# Interface mutations in a minibinder against ribosomal silencing factor RsfS

The binder covers a surface of ribosomal silencing factor RsfS, from Planctomycetota, that is built around β-strands carrying aromatic, aliphatic and acidic side chains, with loops and a helical stretch at its borders. The binder is a helical protein of 89 residues. All structures and binding changes described here are computational predictions, not laboratory measurements.

Target sequence: MASTAENPTTKRDPELSLKLAVAAAIAAEENRGQDVAVLDMREQTVIFDFFVIATGTSQRQLRAMGDAVDDVLQKEYHHKRYGTEGYQDTQWILLDYGSVVIHLFDEQHRGFYRLEDLWAGAKRIDYKKIAAGK

Starting binder sequence: MEEKRFPFKRVLEIMMQTKFYSQTADLSPEQKEKLEKLYSDLLEALEELYREIRSIDEISPEEFKKLKKKIDEELDKLEEYVEKIKKQQ

Predicted complex (target, then binder):
Amino acid sequence: MASTAENPTTKRDPELSLKLAVAAAIAAEENRGQDVAVLDMREQTVIFDFFVIATGTSQRQLRAMGDAVDDVLQKEYHHKRYGTEGYQDTQWILLDYGSVVIHLFDEQHRGFYRLEDLWAGAKRIDYKKIAAGK
Amino acid sequence: MEEKRFPFKRVLEIMMQTKFYSQTADLSPEQKEKLEKLYSDLLEALEELYREIRSIDEISPEEFKKLKKKIDEELDKLEEYVEKIKKQQ
């Protein structure tokens, strides 16, 4: 008997955030994303729980990756996207899901911004291992 | 895109510049303290926005514009001070 189904929460939920980040990373990888990384930001800032970073090889593939990530998070997790940047120029596409932020770079801009080096204290999540153990 | 919810790229770029100069510039104690204060003020404005987004499923366009304006103002102050540090080097 289901007493109540908790509505999708807008409050910070680190367990949900991890599931979203892993799902996004898998979606990016399944859409030919390269150098996919999930960074645990929870000890680096109070603002974000995870960054997901991936590299794409063309404007169309970068948009396709972004669309695939959004599709999974919306359809499977019913999670709202708060915004996006960079779909027009596709050098750096950013998908803002609040506690989880997705960064899709072309190769040149992945090397220029080096977000994972900026936050080198952030732990790398083995998203493949987590996805396999589900 | 008329209404981005958040200027993430600008925020991340300025945070990156601030960390770079805090690590590589020869800063007086006074300069370091002011840089840290401006950075903390930016983080406070960002935290306020995230609290509103997380506690309310939908932030009103008016409230979002207000919080974004405050974030833009803090970004301007920090960027201006980083430029001042650069000119003194």
């Amino acid at each position: 008997m289901a007493s109540t189904a908790e509505n999708p929460t807008t409050k910070r939920d680190p367990e949900l955030s991890l599931k979203l980040a892993v799902a996004a990373a898998i979606a990016a990888e399944e859409n030919r994303g390269q150098d996919v990384a999930v960074l645990d930001m929870r000890e680096q800032t109070v603002i974000f729980d995870f960054f997901v970073i991936a590299t794409g090889t063309s404007q169309r593939q970068l948009r396709a990756m972004g669309d695939a990530v959004d599709d999974v998070l919306q359809k499977e997790y019913h999670h709202k996207r708060y915004g996006t940047e960079g779909y027009q120029d596709t050098q750096w596409i950013l998908l803002d899901y609040g506690s989880v932020v997705i960064h899709l770079f072309d190769e040149q801009h992945r090397g220029f911004y080096r977000l994972e080096d900026l936050w080198a204290g952030a732990k790398r999540i083995d998203y493949k291992k987590i996805a396999a153990g589900k | 895109m008329e209404e981005k919810r958040f200027p993430f790229k600008r925020v991340l770029e300025i945070m990156m510049q601030t960390k770079f100069y805090s690590q590589t510039a020869d800063l007086s104690p006074e300069q370091k303290e002011k840089l840290e204060k401006l950075y903390s003020d930016l983080l406070e404005a960002l935290e306020e926005l995230y609290r509103e987004i997380r506690s309310i499923d939908e932030i009103s366009p008016e409230e979002f514009k207000k919080l974004k304006k405050k974030i833009d103002e803090e970004l301007d102050k920090l960027e201006e001070y980083v430029e001042k540090i650069k000119k003194q080097q």

At the start, binder helix 1 lays F8, K9 and L12 across the target's strands, around E85, W92 and L94, and continues toward target Y113 and L118. Helix 2 meets the target loops bearing T10, I47 and G98. Each step mutates the working design, meaning the best sequence so far, and is compared with it.

Step 1. F6Y/L12T leaves predicted binding about the same, and the starting sequence remains the working design. Binder position 6, in the N-terminal loop, only grazes target E85 with either ring. In helix 1, T12 rests on target W92 as the leucine did, suggesting that a smaller residue is tolerated there. The binder shifts, gaining contacts with target F112 and L118 while losing others with T10, D96 and W119.

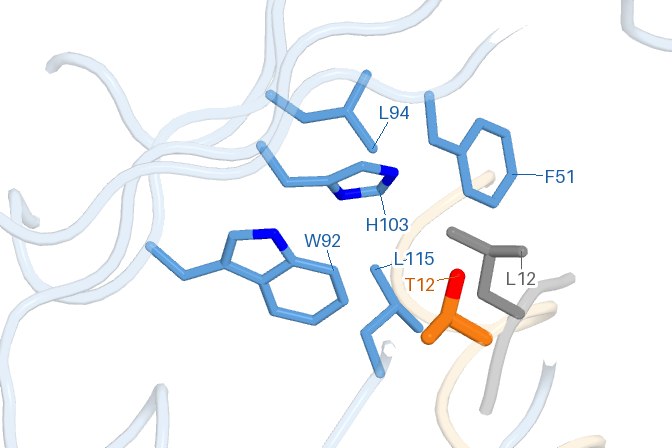
Binder mutation L12T near target F51, W92 and L94, with the old side chain in gray, the new one in orange and target residues in blue. The close-ups each come from a single predicted structure, whose polar contacts are dashed; some don't hold up in repeat predictions, and the text doesn't count them.

Step 2. K9E/L12V ranks worse and is dropped. In helix 1, K9 lies against target E85, W92 and L94 and hydrogen-bonds to the W92 backbone, while L12 also touches W92. The variant cannot be placed reliably, so its contacts are unknown. A glutamate beside target E85 would plausibly be repelled, although the valine may also contribute.

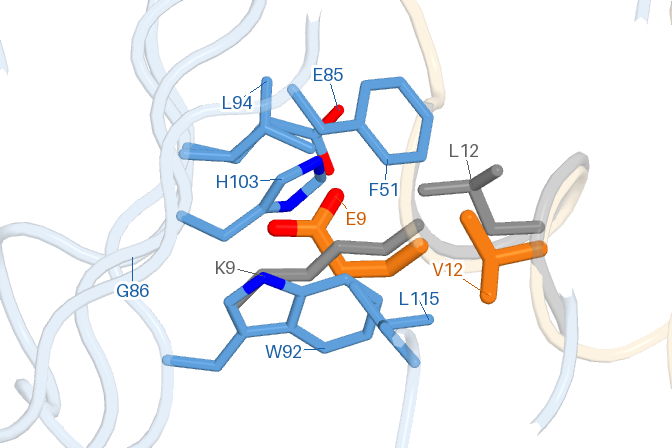
K9E/L12V laid onto the working design's pose, near target E85, W92 and L94.

Step 3. K4R/Y39F/R54L makes little difference to predicted binding and is not kept. Binder loop residue 4 leaves target E85 and brushes Y82, and residue 39 in helix 2 loses a marginal contact with target W119. Further along that helix, R54 sits close to the like-charged target R12, whereas L54 packs against R12 and forms a backbone hydrogen bond with target K11. Removing the charge pairing brings no net gain in this combination.

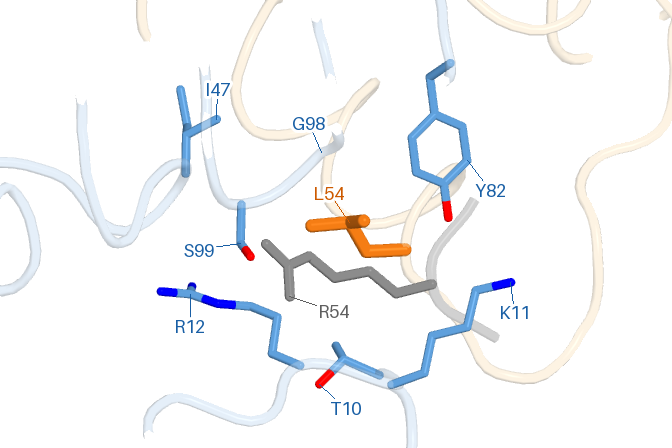
R54L beside target T10, K11, R12 and S99.

Step 4. E47K/R54K is predicted to impair binding, and the working design stands. Both sites are in helix 2, where E47 lightly touches target V46 and R54 lies against target T10 and S99. No dependable pose emerges for the variant. Lysine at 54 keeps a positive charge near target R12 and E47K makes the helix more positive still, so repulsion is one possible cause.

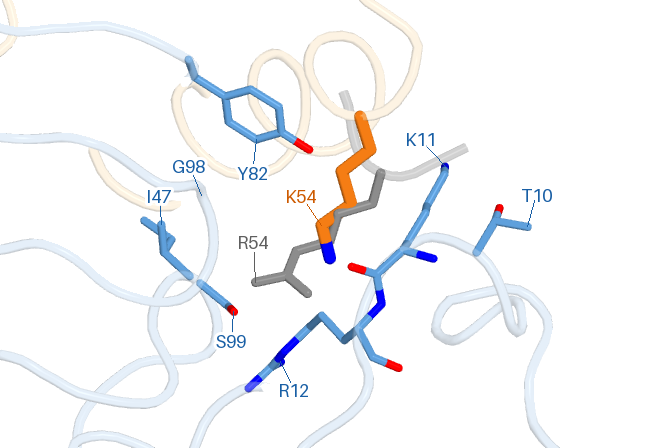
R54K beside target T10, R12 and S99.

Step 5. R5E/Y50H/I53Y ranks level with the working design and is set aside. Binder loop residue 5 loses target Y82, but as the pose shifts, binder L49 and I56 reach that ring and Y53 makes a backbone hydrogen bond to Y82. In helix 2, H50 keeps the contact with target G98 and exchanges I47 for F48. These gains and losses may offset each other.

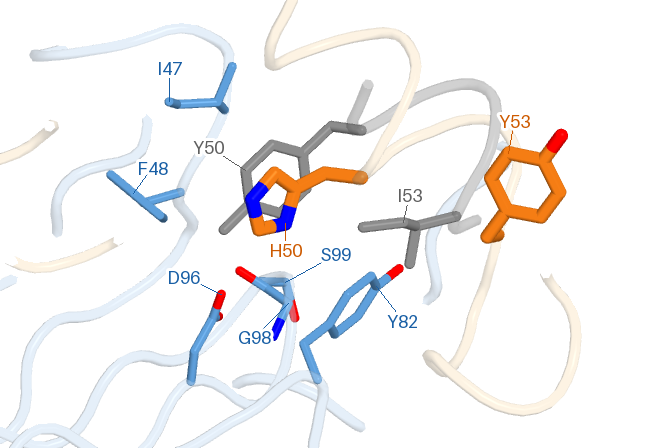
Y50H/I53Y among target I47, F48, Y82 and G98.

Step 6. R5L/K9W/M16F is a poorer predicted binder and is discarded. It replaces the binder's loop contact with target Y82, the helix 1 lysine lying between target E85 and W92, and the methionine against target Y113 and L118. The variant's placement is uncertain. Two bulky rings may crowd the binding face of helix 1, but no single mutation can be blamed.

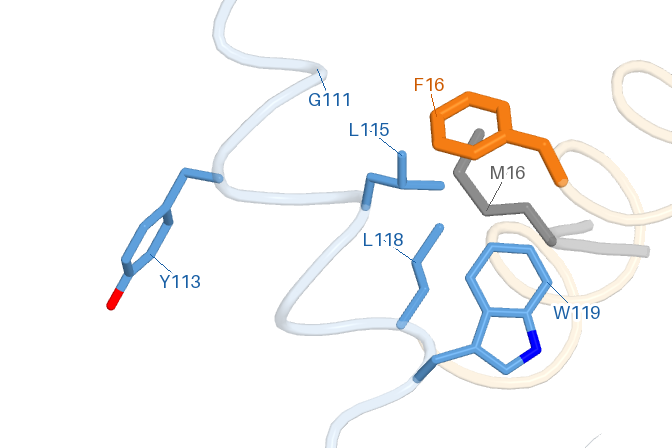
M16F near target Y113, L115, L118 and W119.

Step 7. M15I/E47Y/Y50M is predicted to diminish binding and is not adopted. Binder M15 in helix 1 has no stable contact at this stage, and E47 only skims target V46. Y50 is the most engaged, lying on target I47 and G98. Loss of its flat ring, a feature histidine preserved in step 5, may matter, but the variant gives no trustworthy pose to support this.

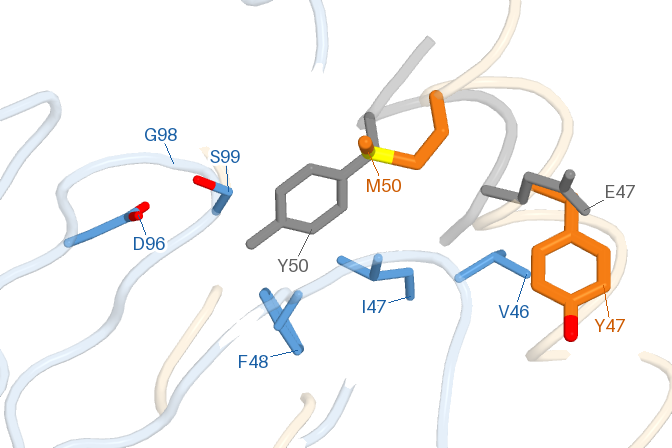
E47Y/Y50M near target V46, I47, F48 and G98.

Step 8. L46M/R54W is predicted to boost binding and becomes the working design. In helix 2, M46 touches target I47 just as leucine did. W54 keeps the backbone hydrogen bond to target T10, adds hydrogen bonds to the backbones of K11 and I47, and packs against R12, G98 and S99. Nearby, binder I56 engages target T9. The indole plausibly suits these loops because it offers a broad, uncharged surface and a hydrogen-bond donor, though its effect is not separated from that of L46M.

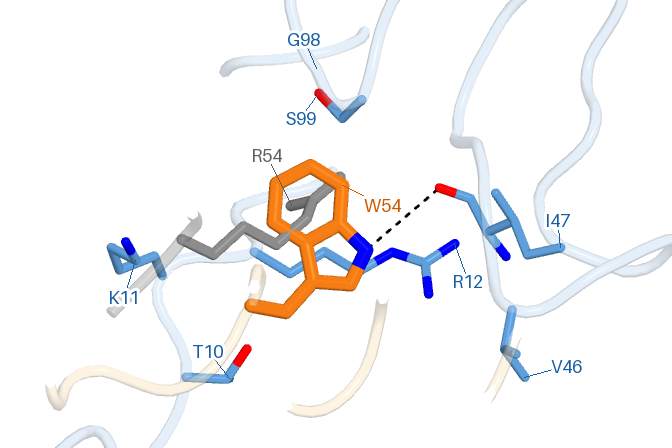
R54W among target T10, K11, R12, I47, G98 and S99.

Step 9. E3S/K9W ranks far worse than the new working design and is rejected. Binder E3, in the N-terminal loop, makes backbone hydrogen bonds with target T84, and K9 spans target E85, W92 and L94. The variant has no well-defined position on the target. Every replacement of K9 shares this result, suggesting that the site needs a slender, positively charged side chain, although K9 is never changed alone.

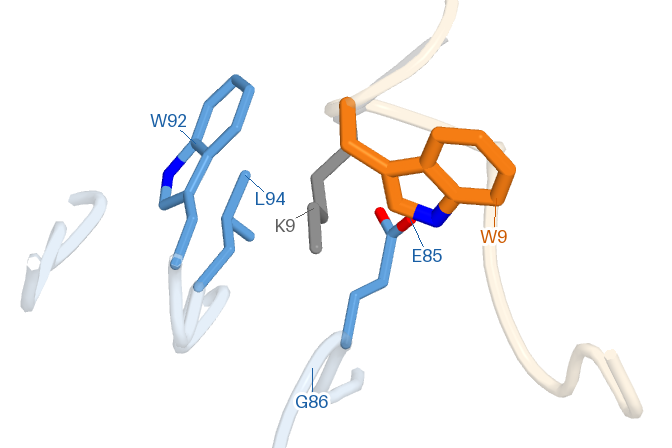
K9W laid onto the working design's pose, near target E85, G86, W92 and L94.

Step 10. With I59L, the design is predicted to bind worse, so isoleucine stays. This binder residue lies in the loop after helix 2 and has no lasting target contact in either form. However, binder W54 loses its backbone hydrogen bonds with target T10 and K11 and its packing against G98, leaning on K11 instead. The branching of residue 59 may therefore help position the end of helix 2.

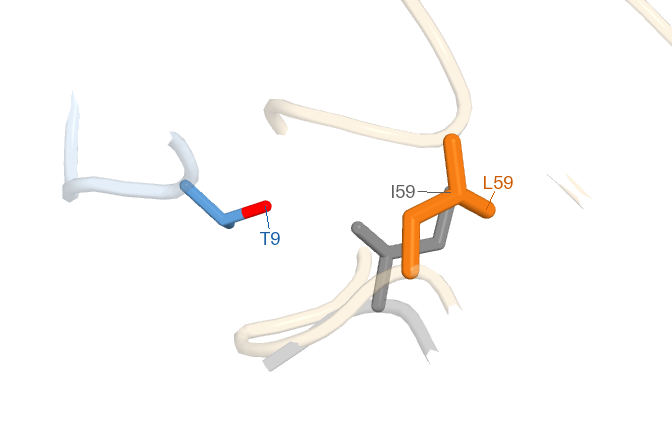
I59L shown with target T9.

Step 11. E3R/E13D is predicted to impair binding and is not carried forward. Binder residue 3 gives up its backbone bonds with target T84. The arginine reaches target Y82 and the R81 backbone, but sits near the positive charges of K80 and R81. In helix 1, the shorter D13 hardly reaches target Y113, whereas E13 packs against W92 and Y113 and hydrogen-bonds to the latter. Repulsion, lost packing or both could account for the result.

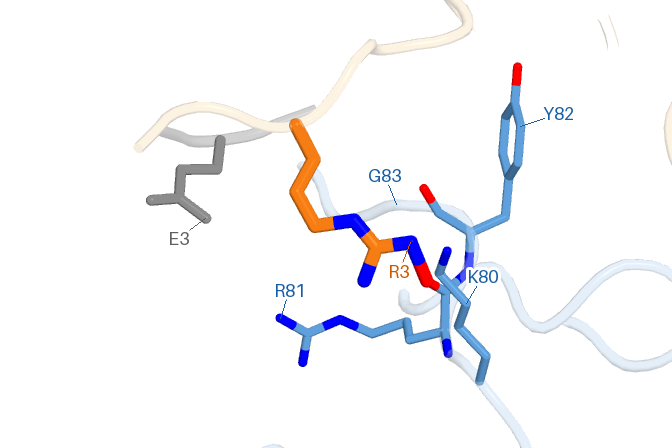
E3R near target K80, R81 and Y82, with the earlier binder laid onto the new pose.

Step 12. F8L gives a better predicted binder and joins the working design. In helix 1, L8 retains the packing against target F48, L94 and D96 and the backbone hydrogen bond to E85, and it also contacts V101. Elsewhere, binder L12 reaches target F51, and binder E58 forms a salt bridge with target K11. The smaller aliphatic side chain probably fits this largely hydrophobic patch more closely, letting the binder settle.

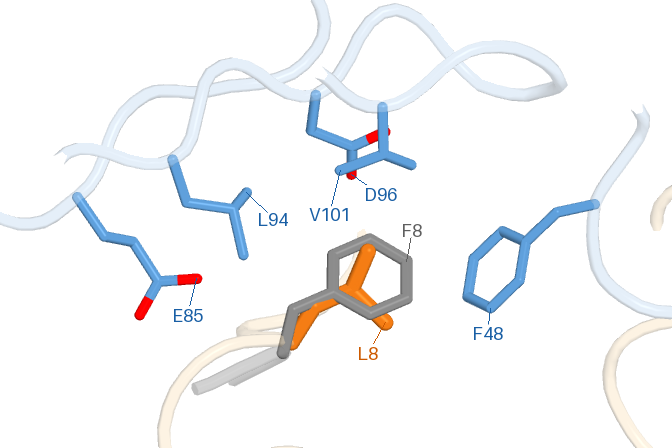
F8L among target F48, E85, L94, D96 and V101.

Step 13. E58D/P61E has no appreciable effect on predicted binding, and the working design is unchanged. In the binder loop after helix 2, D58 preserves the salt bridge with target K11, so either acidic side chain appears to serve. Binder position 61, in helix 3, makes no consistent contact as proline or glutamate.

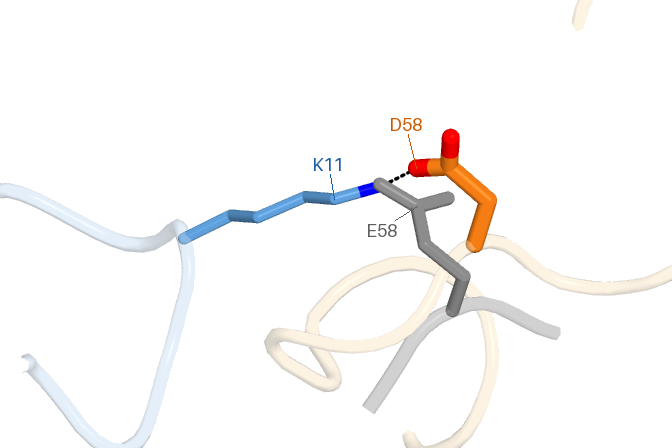
E58D beside target K11.

Step 14. E2Q/M15A is predicted to diminish binding sharply and is discarded. Binder loop residue 2 has no regular partner in either form. M15 in helix 1, however, now lies against target L118 and W119, and alanine leaves only a faint contact with L118. The contacts with target F51 and K11 gained in step 12 also disappear. Lost hydrophobic packing at position 15 is the likelier cause, though it is not tested alone.

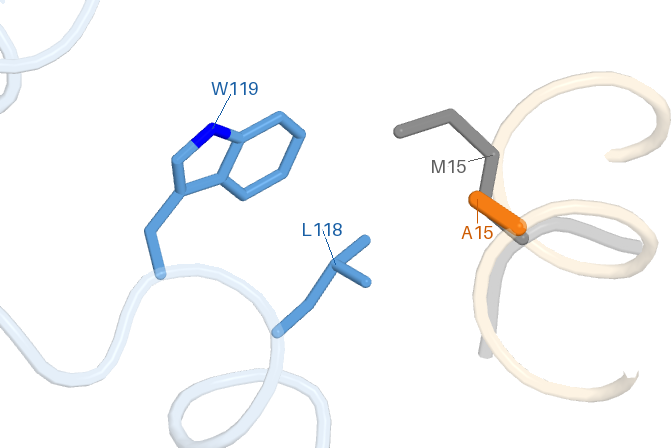
M15A beside target L118 and W119.

Step 15. M1N/M16A/E74R ranks better, and all three mutations enter the working design. Binder residue 1, at the N-terminus, and residue 74, in helix 3, hold no stable target contact before or after. In helix 1, M16 touches target W92, Y113, L115 and L118, while A16 keeps only Y113. Other helix 1 contacts with target L118 and W119 are lost too. The contacts do not explain the gain, and it cannot be assigned to one mutation.

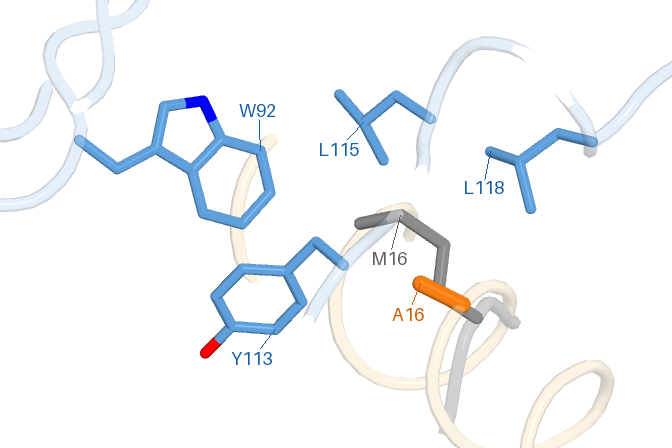
M16A near target W92, Y113, L115 and L118.

Step 16. E13M is predicted to bind about as well as the working design and is not retained. The methionine in helix 1 still lies on target Y113 but lacks the glutamate's hydrogen bond to it and its contact with W92. That bond thus seems dispensable. Taken with the aspartate in step 11, this suggests that reaching Y113 matters more than carrying a charge.

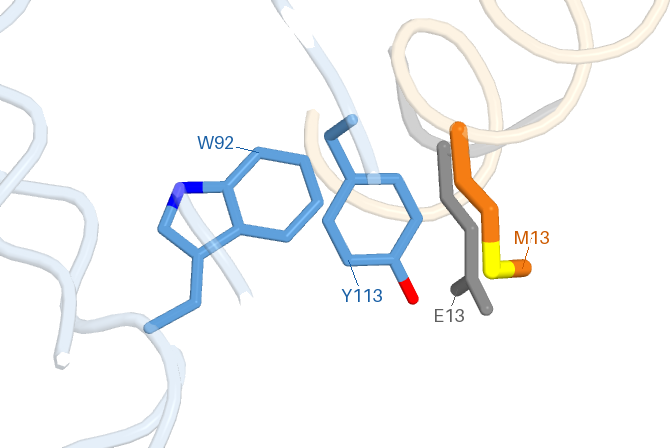
E13M beside target W92 and Y113.

Step 17. E13M/K19H/F20R leaves the ranking essentially unchanged, so the working design stands. Along helix 1, M13 now contacts both target W92 and Y113, and H19 rests on target L118, which the lysine only grazed. Unlike F20, R20 engages target F112 through packing and a hydrogen bond to its backbone, but it also approaches the like-charged target R114. That repulsion may cancel any benefit from the added contacts.

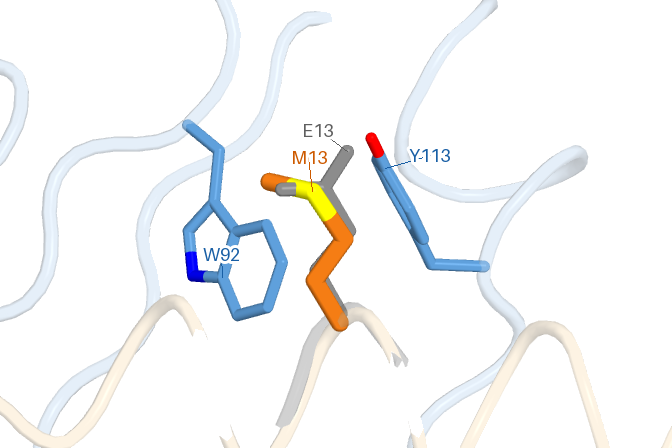
E13M in the triple mutant, beside target W92 and Y113.

The best design overall carries M1N/F8L/M16A/L46M/R54W/E74R, from steps 8, 12 and 15. It ranks far better than the starting binder, and its interface is predicted with confidence.

Final binder sequence: NEEKRFPLKRVLEIMAQTKFYSQTADLSPEQKEKLEKLYSDLLEAMEELYREIWSIDEISPEEFKKLKKKIDERLDKLEEYVEKIKKQQ

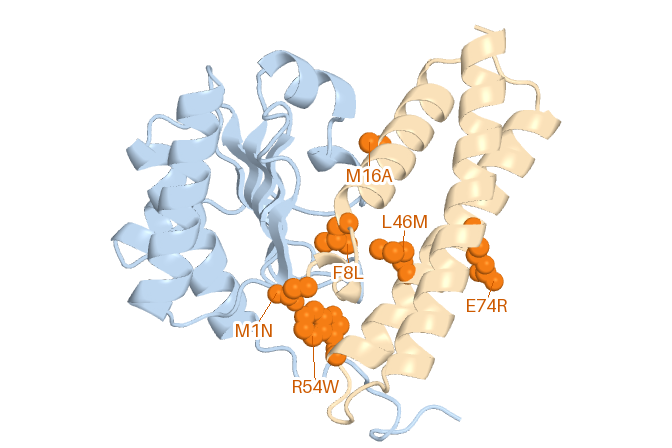
The final complex, with the target in pale blue, the binder in pale orange and side chains that differ from the start as orange spheres.

On this target, the predictions favor a binder that grips the strands with one helix and the adjacent loops with another. In helix 1, they prefer leucine to phenylalanine at position 8, against target F48 and L94, the only gain traced to a single mutation. They also favor keeping lysine at 9, which packs between target E85 and W92 and forms a salt bridge with D89 in the final model. Leucine at 12 covers target F51 and W92, a side chain at 13 should be long enough to reach Y113, and methionine at 15 lies on W119. Alanine suffices at 16.

In helix 2 and the following loop, the favored designs have a ring at 50 near target I47 and F48, tryptophan at 54 among target R12, G98 and S99, an acidic residue at 58, and isoleucine rather than leucine at 59. Changes to avoid, inferred from combined mutations, are replacing K9, shortening residue 13 or 15, and adding positive charge at 3 or 47. Extra contacts toward target F112 and L118 do not by themselves ensure better predicted binding.